Q: What stands out at this site is a phenylalanine that a target helix offers to the binder, with charged residues close by. The target is an antibiotic biosynthesis monooxygenase from Variovorax, and the sequence here may be one domain of it. The binder is a nanobody, numbered straight along its chain. None of these binders has been made or assayed: structures and outcomes alike are computed.
Target sequence: MIAVLGHIEVDPRAAERLRQLGMVLECATRAEPGCRHYAIGFDAQVAGRAWLSELWDDDGALQAHFETPHMKEFRACLAALPGLAVDATRYRVEAGEVLVRRGHRT
Starting nanobody: QVQLVESGGGLVQAGGSLRLSCAASGFTVSSYRMYWYRQAPGKEREWVAAISVDDGKTEYADSVKGRFTISRDNAKNTVYLQMNSLKPEDTAVYYCYVLMYFEYWGQGTQVTVSA

In silico complex, binder last:
């Protein structure tokens, strides 16, 4: 499995646009083969900071994700945002163990 | 930082051979599809070859099939383009390329094939 953790930062005045772009990307990405988890969250304290949380079956699934039309569109829109910074790291992971699961219906 | 540095270009006579190298840093070449592109004077940049992640399958533009070979050396984090039976029309700047969250291009290496 491949985990990706990182962040996207933009000027605070572009935070709502980043949110809208992130919603579109999440929806399309979650439908991809080999996407186990995909979320773009927003920092509670820093306007314009978004956190990346991703889990992929393998290198091939992540590569296919980079090649999608929705990633191409996302890159183009993201590049136009003021103050853009992106940092993401991939991690090779073998397995996960449930630490907590509480309060869910099933 | 992601960086791609091409080398091995030069002047060669038609029918000759060259080996291009693309040294990568900031990422592992075996984890991504790696590409060679070229741009001749007055033309648009065109795809030449690709090597797939995982299975290492290779693909080539029709104009270079049977003459060019893409490969990688994971220990050196380097991608190669072996160019045989070179023709004057192969004259171009050759670029290494990877697509990740963003596109990354090398600065290119010049290949000149004289008649």
């Amino acid at each position: 499995m491949i985990a990706v953790l990182g962040h996207i930062e933009v000027d605070p005045r572009a935070a709502e646009r980043l949110r809208q772009l992130g919603m579109v990307l999440e929806c399309a990405t979650r439908a991809e083969p080999g996407c186990r988890h995909y979320a773009i969250g927003f920092d509670a304290q820093v306007a314009g900071r978004a956190w990346l949380s991703e889990l992929w079956d393998d290198d091939g699934a992540l590569q296919a994700h980079f090649e999608t039309p929705h990633m191409k569109e996302f890159r183009a829109c993201l590049a136009a945002l003021p103050g853009l910074a992106v940092d993401a790291t991939r991690y090779r992971v073998e397995a996960g163990e449930v630490l907590v699961r509480r309060g869910h219906r099933t | 930082q992601v960086q791609l540095v091409e080398s091995g270009g030069g002047l060669v006579q038609a029918g000759g051979s060259l080996r291009l190298s693309c040294a990568a840093s900031g990422f592992t070449v075996s984890s991504y599809r790696m590409y060679w592109y070229r741009q001749a004077p007055g033309k648009e940049r065109e795809w030449v070859a690709a090597i797939s992640v995982d299975d290492g399958k290779t693909e080539y533009a029709d104009s270079v099939k049977g003459r060019f070979t893409i490969s990688r050396d994971n220990a050196k984090n380097t991608v190669y383009l072996q160019m045989n039976s070179l023709k004057p029309e192969d004259t171009a700047v050759y670029y290494c390329y990877v697509l990740m969250y963003f596109e990354y291009w090398g600065q290119g290496t010049q290949v000149t094939v004289s008649a």
How does the start sit on that phenylalanine?

A: In the modelled complex, the target's Phe66 is touched by three binder residues: Tyr32 in CDR1, and Leu99 and Tyr101 in CDR3. Tyr101 also reaches the target's Val4, Met71 and Ala88 and hydrogen-bonds to Glu54. Next door, the target's Glu67 takes a hydrogen bond from binder Tyr35 and a salt bridge from binder Arg33. Binder Phe102 covers the target's Leu78 and Val86. In CDR2, Val53 rests on the target's Gln63, while Asp54 lies near Asp59, acid beside acid. This start is the first baseline.

Q: First step, S31V/Y101W, one swap in CDR1 and one in CDR3. Does the variant represent an improvement in binding to the target?

A: Yes, a predicted improvement, and it becomes the baseline. Ser31 had only loose contact with the target; Val31 settles against Asp59 and Arg90. Tyr101 gives up its hydrogen bond to Glu54, but Trp101 reaches Ile8, Leu52, Phe66, Met71, Phe74, Leu78 and Val86. A larger aromatic probably suits this greasy pocket better, though the two swaps came together and can't be credited separately.

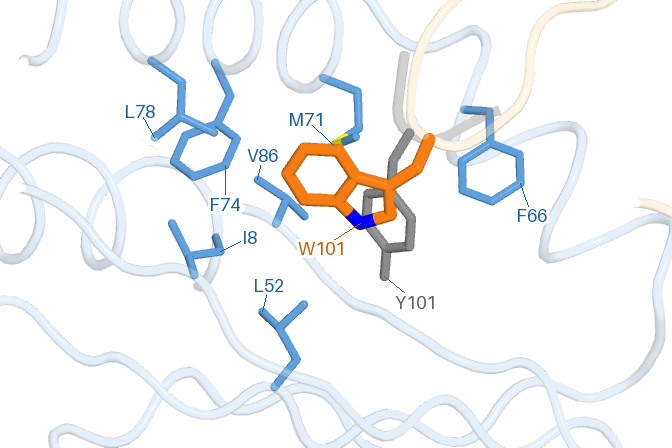
Close-up of Y101W, old side chain gray, new one orange, with target residues Ile8, Leu52, Phe66, Met71, Phe74, Leu78 and Val86 in blue. Only one of the repeated predictions is pictured each time, with dashes for its possible hydrogen bonds; some don't hold up in repeat predictions, and the text doesn't count them.

Q: Next, L99F/W101V, both in CDR3. If we make these swaps, do we lose affinity?

A: Yes, predicted affinity falls sharply, and the baseline stays. There, Leu99 touches the target's Phe66, Glu67 and Arg75, and Trp101 fills the pocket. The model can't place the variant reliably, so its new contacts can't be read. Valine is much smaller than tryptophan and may leave the pocket underfilled, but the pair doesn't show which swap does the harm.

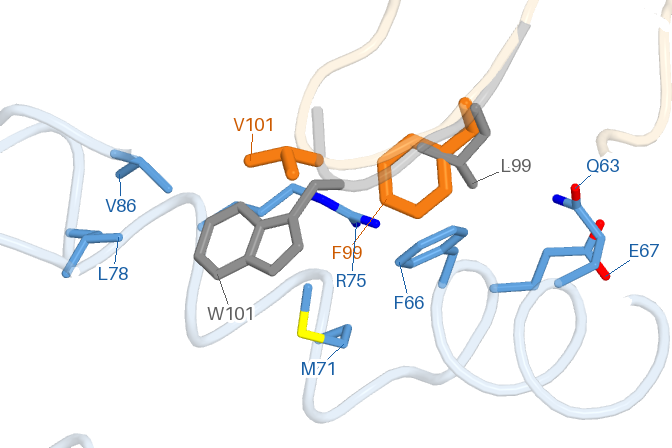
Close-up of L99F/W101V, the variant laid onto the earlier design's pose, with target residues Gln63, Phe66, Glu67, Met71, Arg75, Leu78 and Val86.

Q: Now Y32E in CDR1. Does it strengthen or weaken the complex with the target?

A: It weakens it, by prediction, so the baseline is kept. Tyr32 lies against the target's Phe66. Glu32 leaves that ring and forms a salt bridge with the target's Arg90, while neighbouring Val31 loses its own contact with Arg90. The new charge pair apparently doesn't repay the lost contacts.

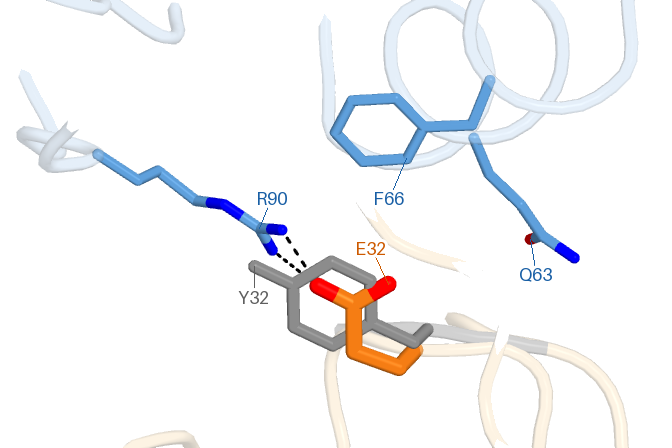
Close-up of Y32E, with target residues Gln63, Phe66 and Arg90.

Q: V31E/W101M, in CDR1 and CDR3. Does this pair strengthen how the binder holds onto the target?

A: No, binding is predicted to get much weaker, and the baseline stands. Glu31 gains salt bridges to the target's Arg90 and Arg92. Met101 keeps its backbone hydrogen bond to Arg75, but its side chain touches only Leu52, where Trp101 met seven residues. Losing so much greasy contact probably outweighs the new charge pairs, though the swaps aren't separated here.

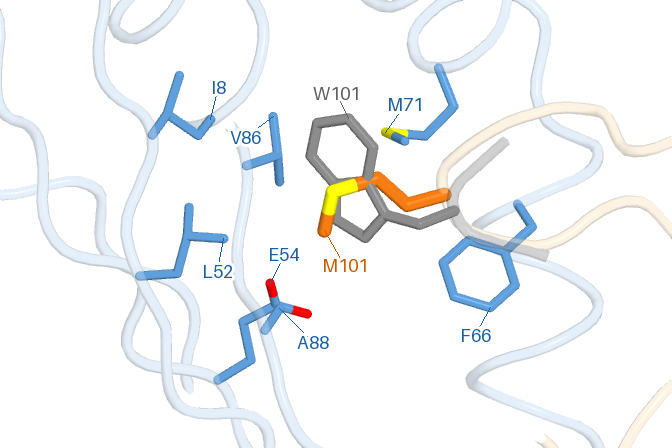
Close-up of W101M, with target residues Ile8, Leu52, Glu54, Phe66, Met71, Val86 and Ala88.

Q: W101I, alone this time. Does the variant represent an improvement in binding to the target?

A: No, a large predicted regression, and the baseline is unchanged. Ile101 keeps the backbone hydrogen bond to the target's Arg75, but its side chain contacts only Phe66. With no other swap involved, the loss belongs to this position. Isoleucine is greasy too, so the likely shortfall is size and aromatic surface.

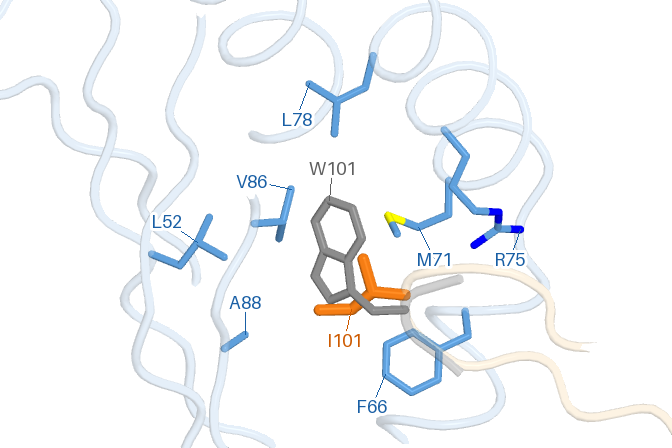
Close-up of W101I, with target residues Leu52, Phe66, Met71, Arg75, Leu78, Val86 and Ala88.

Q: R33N in CDR1. If we make it, do we lose affinity?

A: No, we are predicted to gain it, and the variant becomes the baseline. In the previous baseline, Arg33 rests on the target's Gln63 and hydrogen-bonds to it through its backbone, but no longer shows the salt bridge to Glu67 seen in the start. Asn33 keeps both Gln63 contacts and adds a hydrogen bond to Glu67. A short polar side chain seems to fit here better than a long charged one.

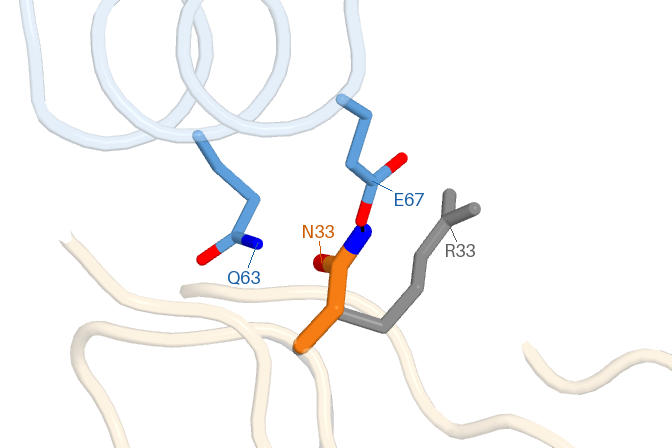
Close-up of R33N, with target residues Gln63 and Glu67.

Q: L99Y/M100E, neighbours in CDR3. Does the pair strengthen or weaken the complex with the target?

A: It weakens it greatly, by prediction, so the baseline stays. Leu99 had been touching the target's Phe66, Glu67 and Arg75, with a backbone hydrogen bond to Gln63; Met100 had a backbone hydrogen bond to Arg75. The variant has no dependable modelled placement, so the contacts give no reason, and neither swap can be blamed alone.

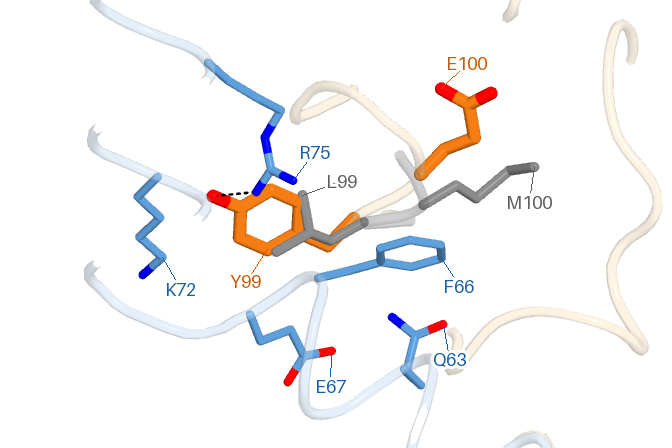
Close-up of L99Y/M100E, with target residues Gln63, Phe66, Glu67, Lys72 and Arg75.

Q: F102G, also in CDR3. Does it strengthen how the binder holds onto the target?

A: No, binding is predicted to get weaker, and the baseline is kept. Phe102 covers the target's Val86; Gly102 has no side chain to do so and only grazes Arg75. Nearby, Leu99 and Met100 lose contacts with Arg75, and Trp101 loses Ile8. The missing aromatic surface is the likely cause.

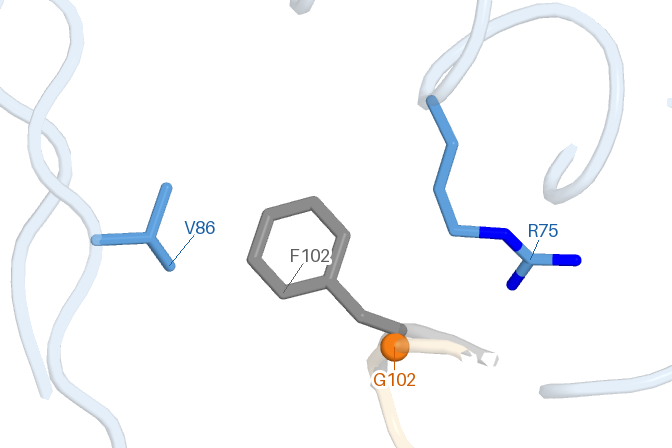
Close-up of F102G, with target residues Arg75 and Val86.

Q: Y32N/M100R, in CDR1 and CDR3. Does the variant represent an improvement in binding to the target?

A: Yes, a predicted improvement, and this is the new baseline. Tyr32 gives up the target's Phe66, and Asn32 hydrogen-bonds to Gln63 instead. Met100 loses its backbone hydrogen bond to Arg75, and Arg100 makes only slight contact with Phe66 and Arg75. The polar match at Gln63 may help, but the gain belongs to the pair.

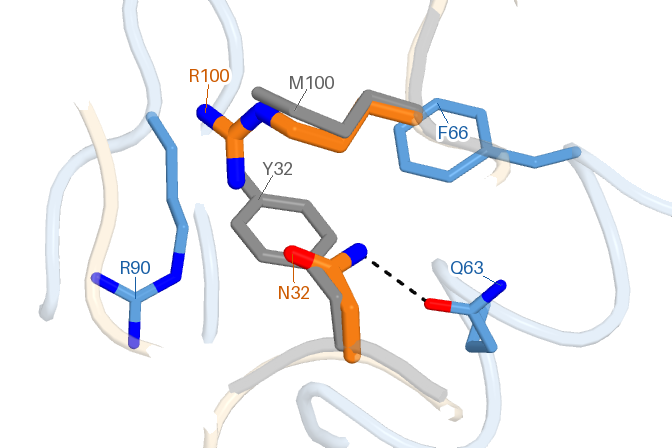
Close-up of Y32N/M100R, with target residues Gln63, Phe66 and Arg90.

Q: D54K in CDR2 reverses a charge. If we make it, do we lose affinity?

A: No, predicted affinity is about the same, and the baseline isn't replaced. Asp54 sits near the target's Asp59, an unfavourable pairing of like charges. Lys54 removes it but finds no lasting contact of its own, which may be why relief brings no gain. Val53 picks up contact with Gln63.

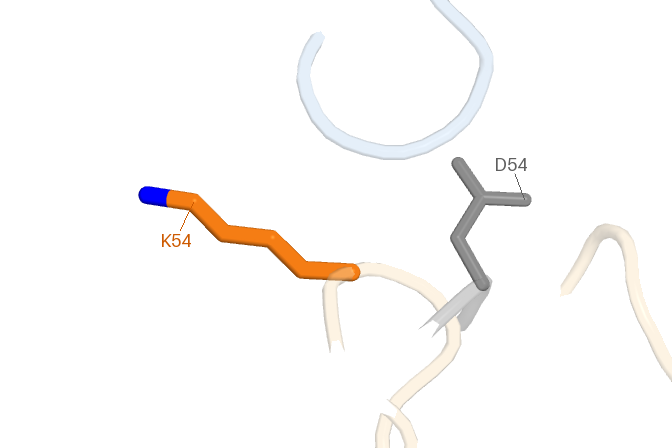
Close-up of D54K, the old binder laid onto the new pose, with no target residue close enough to be drawn.

Q: V31N/R100M, in CDR1 and CDR3. Does this strengthen or weaken the complex with the target?

A: It weakens it, by prediction, and the baseline holds. Asn31 still touches the target's Asp59 and adds hydrogen bonds to Arg90, through its backbone, and to Arg92. Met100 gains Phe66 and a backbone hydrogen bond to Arg75. Asn32, however, trades its hydrogen bond to Gln63 for one to Arg90. Overall the contact list looks no poorer, so it doesn't explain the loss.

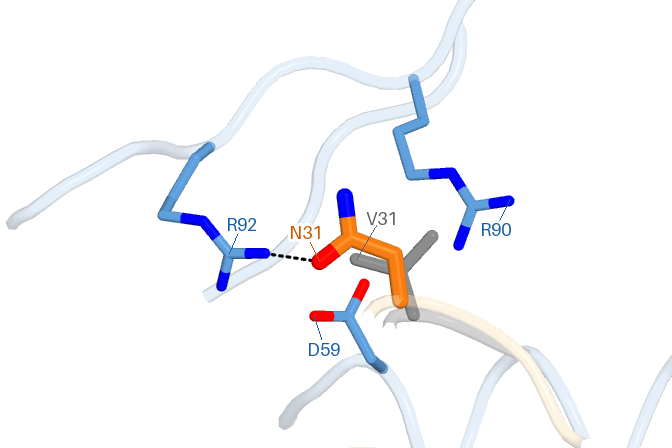
Close-up of V31N, with target residues Asp59, Arg90 and Arg92.

Q: N32Y/F102D, again CDR1 and CDR3. Does the pair strengthen how the binder holds onto the target?

A: No, binding is predicted to get weaker, so the baseline stays. Tyr32 returns to the target's Phe66 but gives up Asn32's hydrogen bond to Gln63. Asp102 loses Phe102's contact with Val86 and only brushes Arg75. A charged side chain is a poor replacement for an aromatic one against valine, which may explain part of the loss; the share due to Tyr32 is unknown.

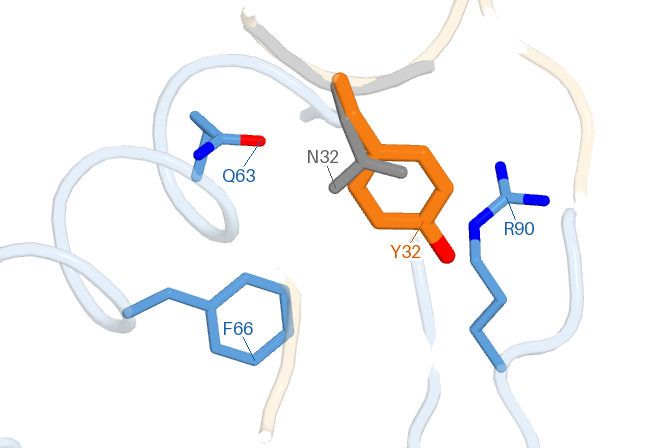
Close-up of N32Y, with target residues Gln63, Phe66 and Arg90.

Q: R100K in CDR3 keeps the positive charge. Does the variant represent an improvement in binding to the target?

A: No, a predicted regression, and the baseline is unchanged. Arg100 and Lys100 both make only slight contact with the target's Phe66 and Arg75. Since charge and contacts are alike, neither accounts for the preference for arginine.

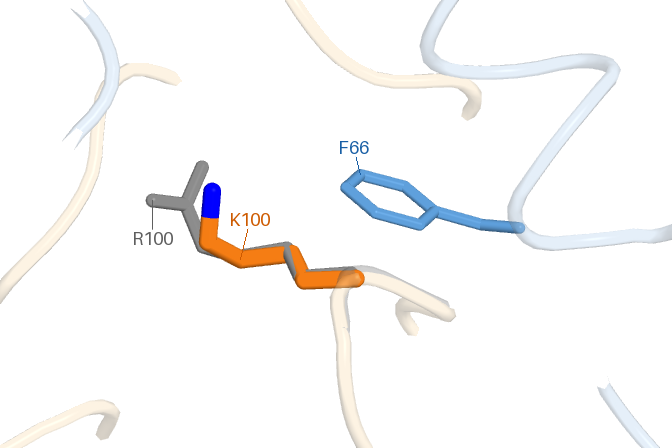
Close-up of R100K, with target residue Phe66.

Q: V53L in CDR2 is a slightly larger greasy side chain. If we make it, do we lose affinity?

A: Yes, predicted affinity falls, and the baseline remains. Val53 touches the target's Asp59; Leu53 touches Asp59, Gly60 and Gln63. Yet CDR1 loses Val31's contact with Arg90 and the hydrogen bonds from Asn32 and Asn33's backbone to Gln63. The extra bulk may disturb those neighbours, costing more than it adds.

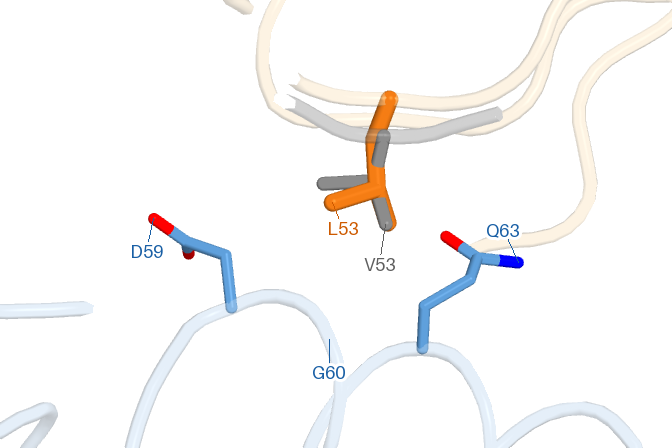
Close-up of V53L, with target residues Asp59, Gly60 and Gln63.

Q: L99P in CDR3. Does it strengthen or weaken the complex with the target?

A: It strengthens it, by prediction, and becomes the baseline. Leu99 touches the target's Phe66, Glu67 and Arg75; Pro99 keeps only Glu67, along with the backbone hydrogen bond to Gln63. Around it, Tyr35 now rests on Glu67, Arg100's backbone hydrogen-bonds to Arg75, and Glu103 forms a salt bridge with Lys72. Those neighbouring gains probably outweigh what position 99 gives up.

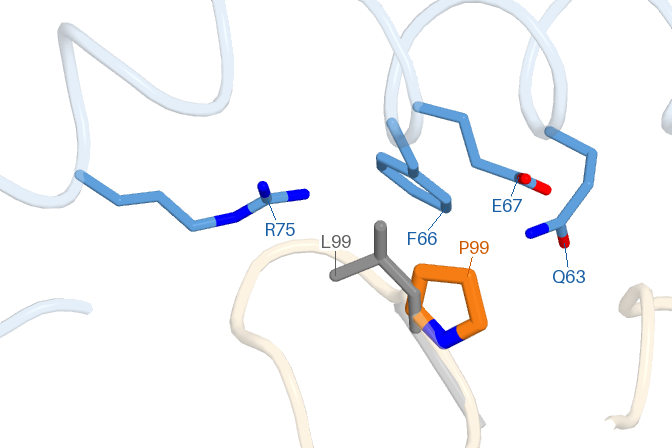
Close-up of L99P, with target residues Gln63, Phe66, Glu67 and Arg75.

Q: V31E in CDR1, now by itself. Does it strengthen how the binder holds onto the target?

A: No, binding is predicted to get weaker, and the baseline stays. Val31 touches the target's Asp59 and Arg90. Glu31 forms salt bridges with Arg90 and Arg92, but Asn32 loses its hydrogen bond to Gln63, and Arg100 ends up near Arg90, like charge beside like. These side effects may cancel what the new charge pairs offer.

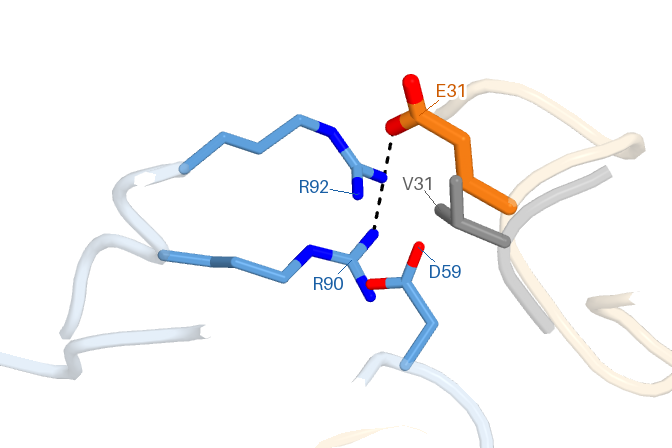
Close-up of V31E, with target residues Asp59, Arg90 and Arg92.

Q: Y35I/F102L, in CDR1 and CDR3. Does the variant represent an improvement in binding to the target?

A: No, a large predicted regression, and the baseline is kept. Tyr35 both hydrogen-bonds to and rests on the target's Glu67; Phe102 covers Arg75 and Val86. The variant can't be placed with confidence. Isoleucine can't make the side-chain hydrogen bond to Glu67, a plausible part of the loss, but the swaps aren't separated.

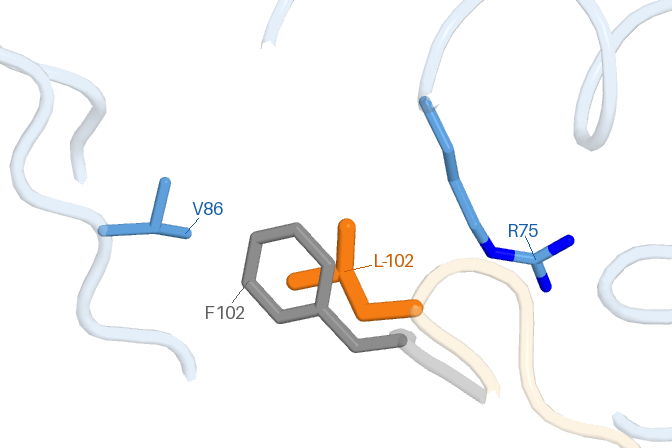
Close-up of F102L, the variant laid onto the earlier design's pose, with target residues Arg75 and Val86.

Q: V31P in CDR1. If we make it, do we lose affinity?

A: Yes, predicted affinity falls, and the baseline stands. Pro31 touches the same target residues as Val31, Asp59 and Arg90. What goes missing is next door: Asn32's hydrogen bond to Gln63, which may be the cost. Asp54 also moves away from Asp59, which should help if anything.

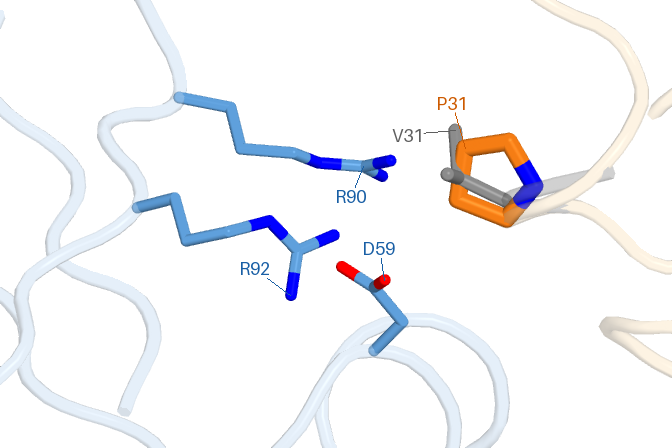
Close-up of V31P, with target residues Asp59, Arg90 and Arg92.

Q: Which design is best overall, then?

A: The L99P variant, predicted to bind far better than the start. It carries S31V, Y32N, R33N, L99P, M100R and Y101W.
Best design: QVQLVESGGGLVQAGGSLRLSCAASGFTVSVNNMYWYRQAPGKEREWVAAISVDDGKTEYADSVKGRFTISRDNAKNTVYLQMNSLKPEDTAVYYCYVPRWFEYWGQGTQVTVSA

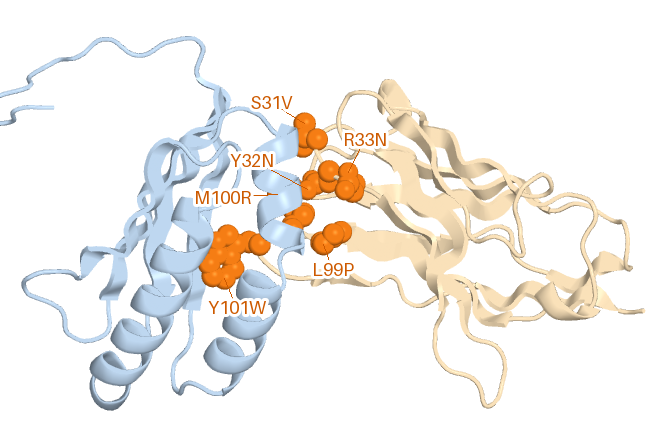
The whole final complex, target pale blue and binder pale orange, with the side chains that differ from the start as orange spheres.

Q: So what does this target want from a binder?

A: The predictions favor a large aromatic at position 101, above all tryptophan, filling the pocket around the target's Phe66, Met71, Leu78 and Val86. Isoleucine alone is predicted to cost a great deal there, and valine and methionine also fail in pairs. Keep phenylalanine at 102 against Val86: glycine alone is predicted to weaken binding, and aspartate and leucine do no better in company.

Beside the pocket, the target's Gln63 and Glu67 favor short polar side chains. Asparagine at 33 has clear support; asparagine at 32 arrived with another swap, so its support is less certain. Tyr35 meets Glu67 and looks worth keeping, though its only test was paired. At 99, proline is favored over leucine.

At the edge, valine suits 31, where glutamate and proline each look worse alone, and valine beats leucine at 53. Arginine is favored over lysine at 100, for reasons the contacts don't show. Position 54 tolerates a change of charge.

What to avoid is shrinking the aromatics at the pocket, or chasing salt bridges with Arg90 and Arg92 from CDR1: glutamate forms them at 31 and one at 32, yet neither swap is predicted to help. Check the neighbours as well, since several weaker variants keep or add contacts at the changed residue while losing Asn32's hydrogen bond to Gln63.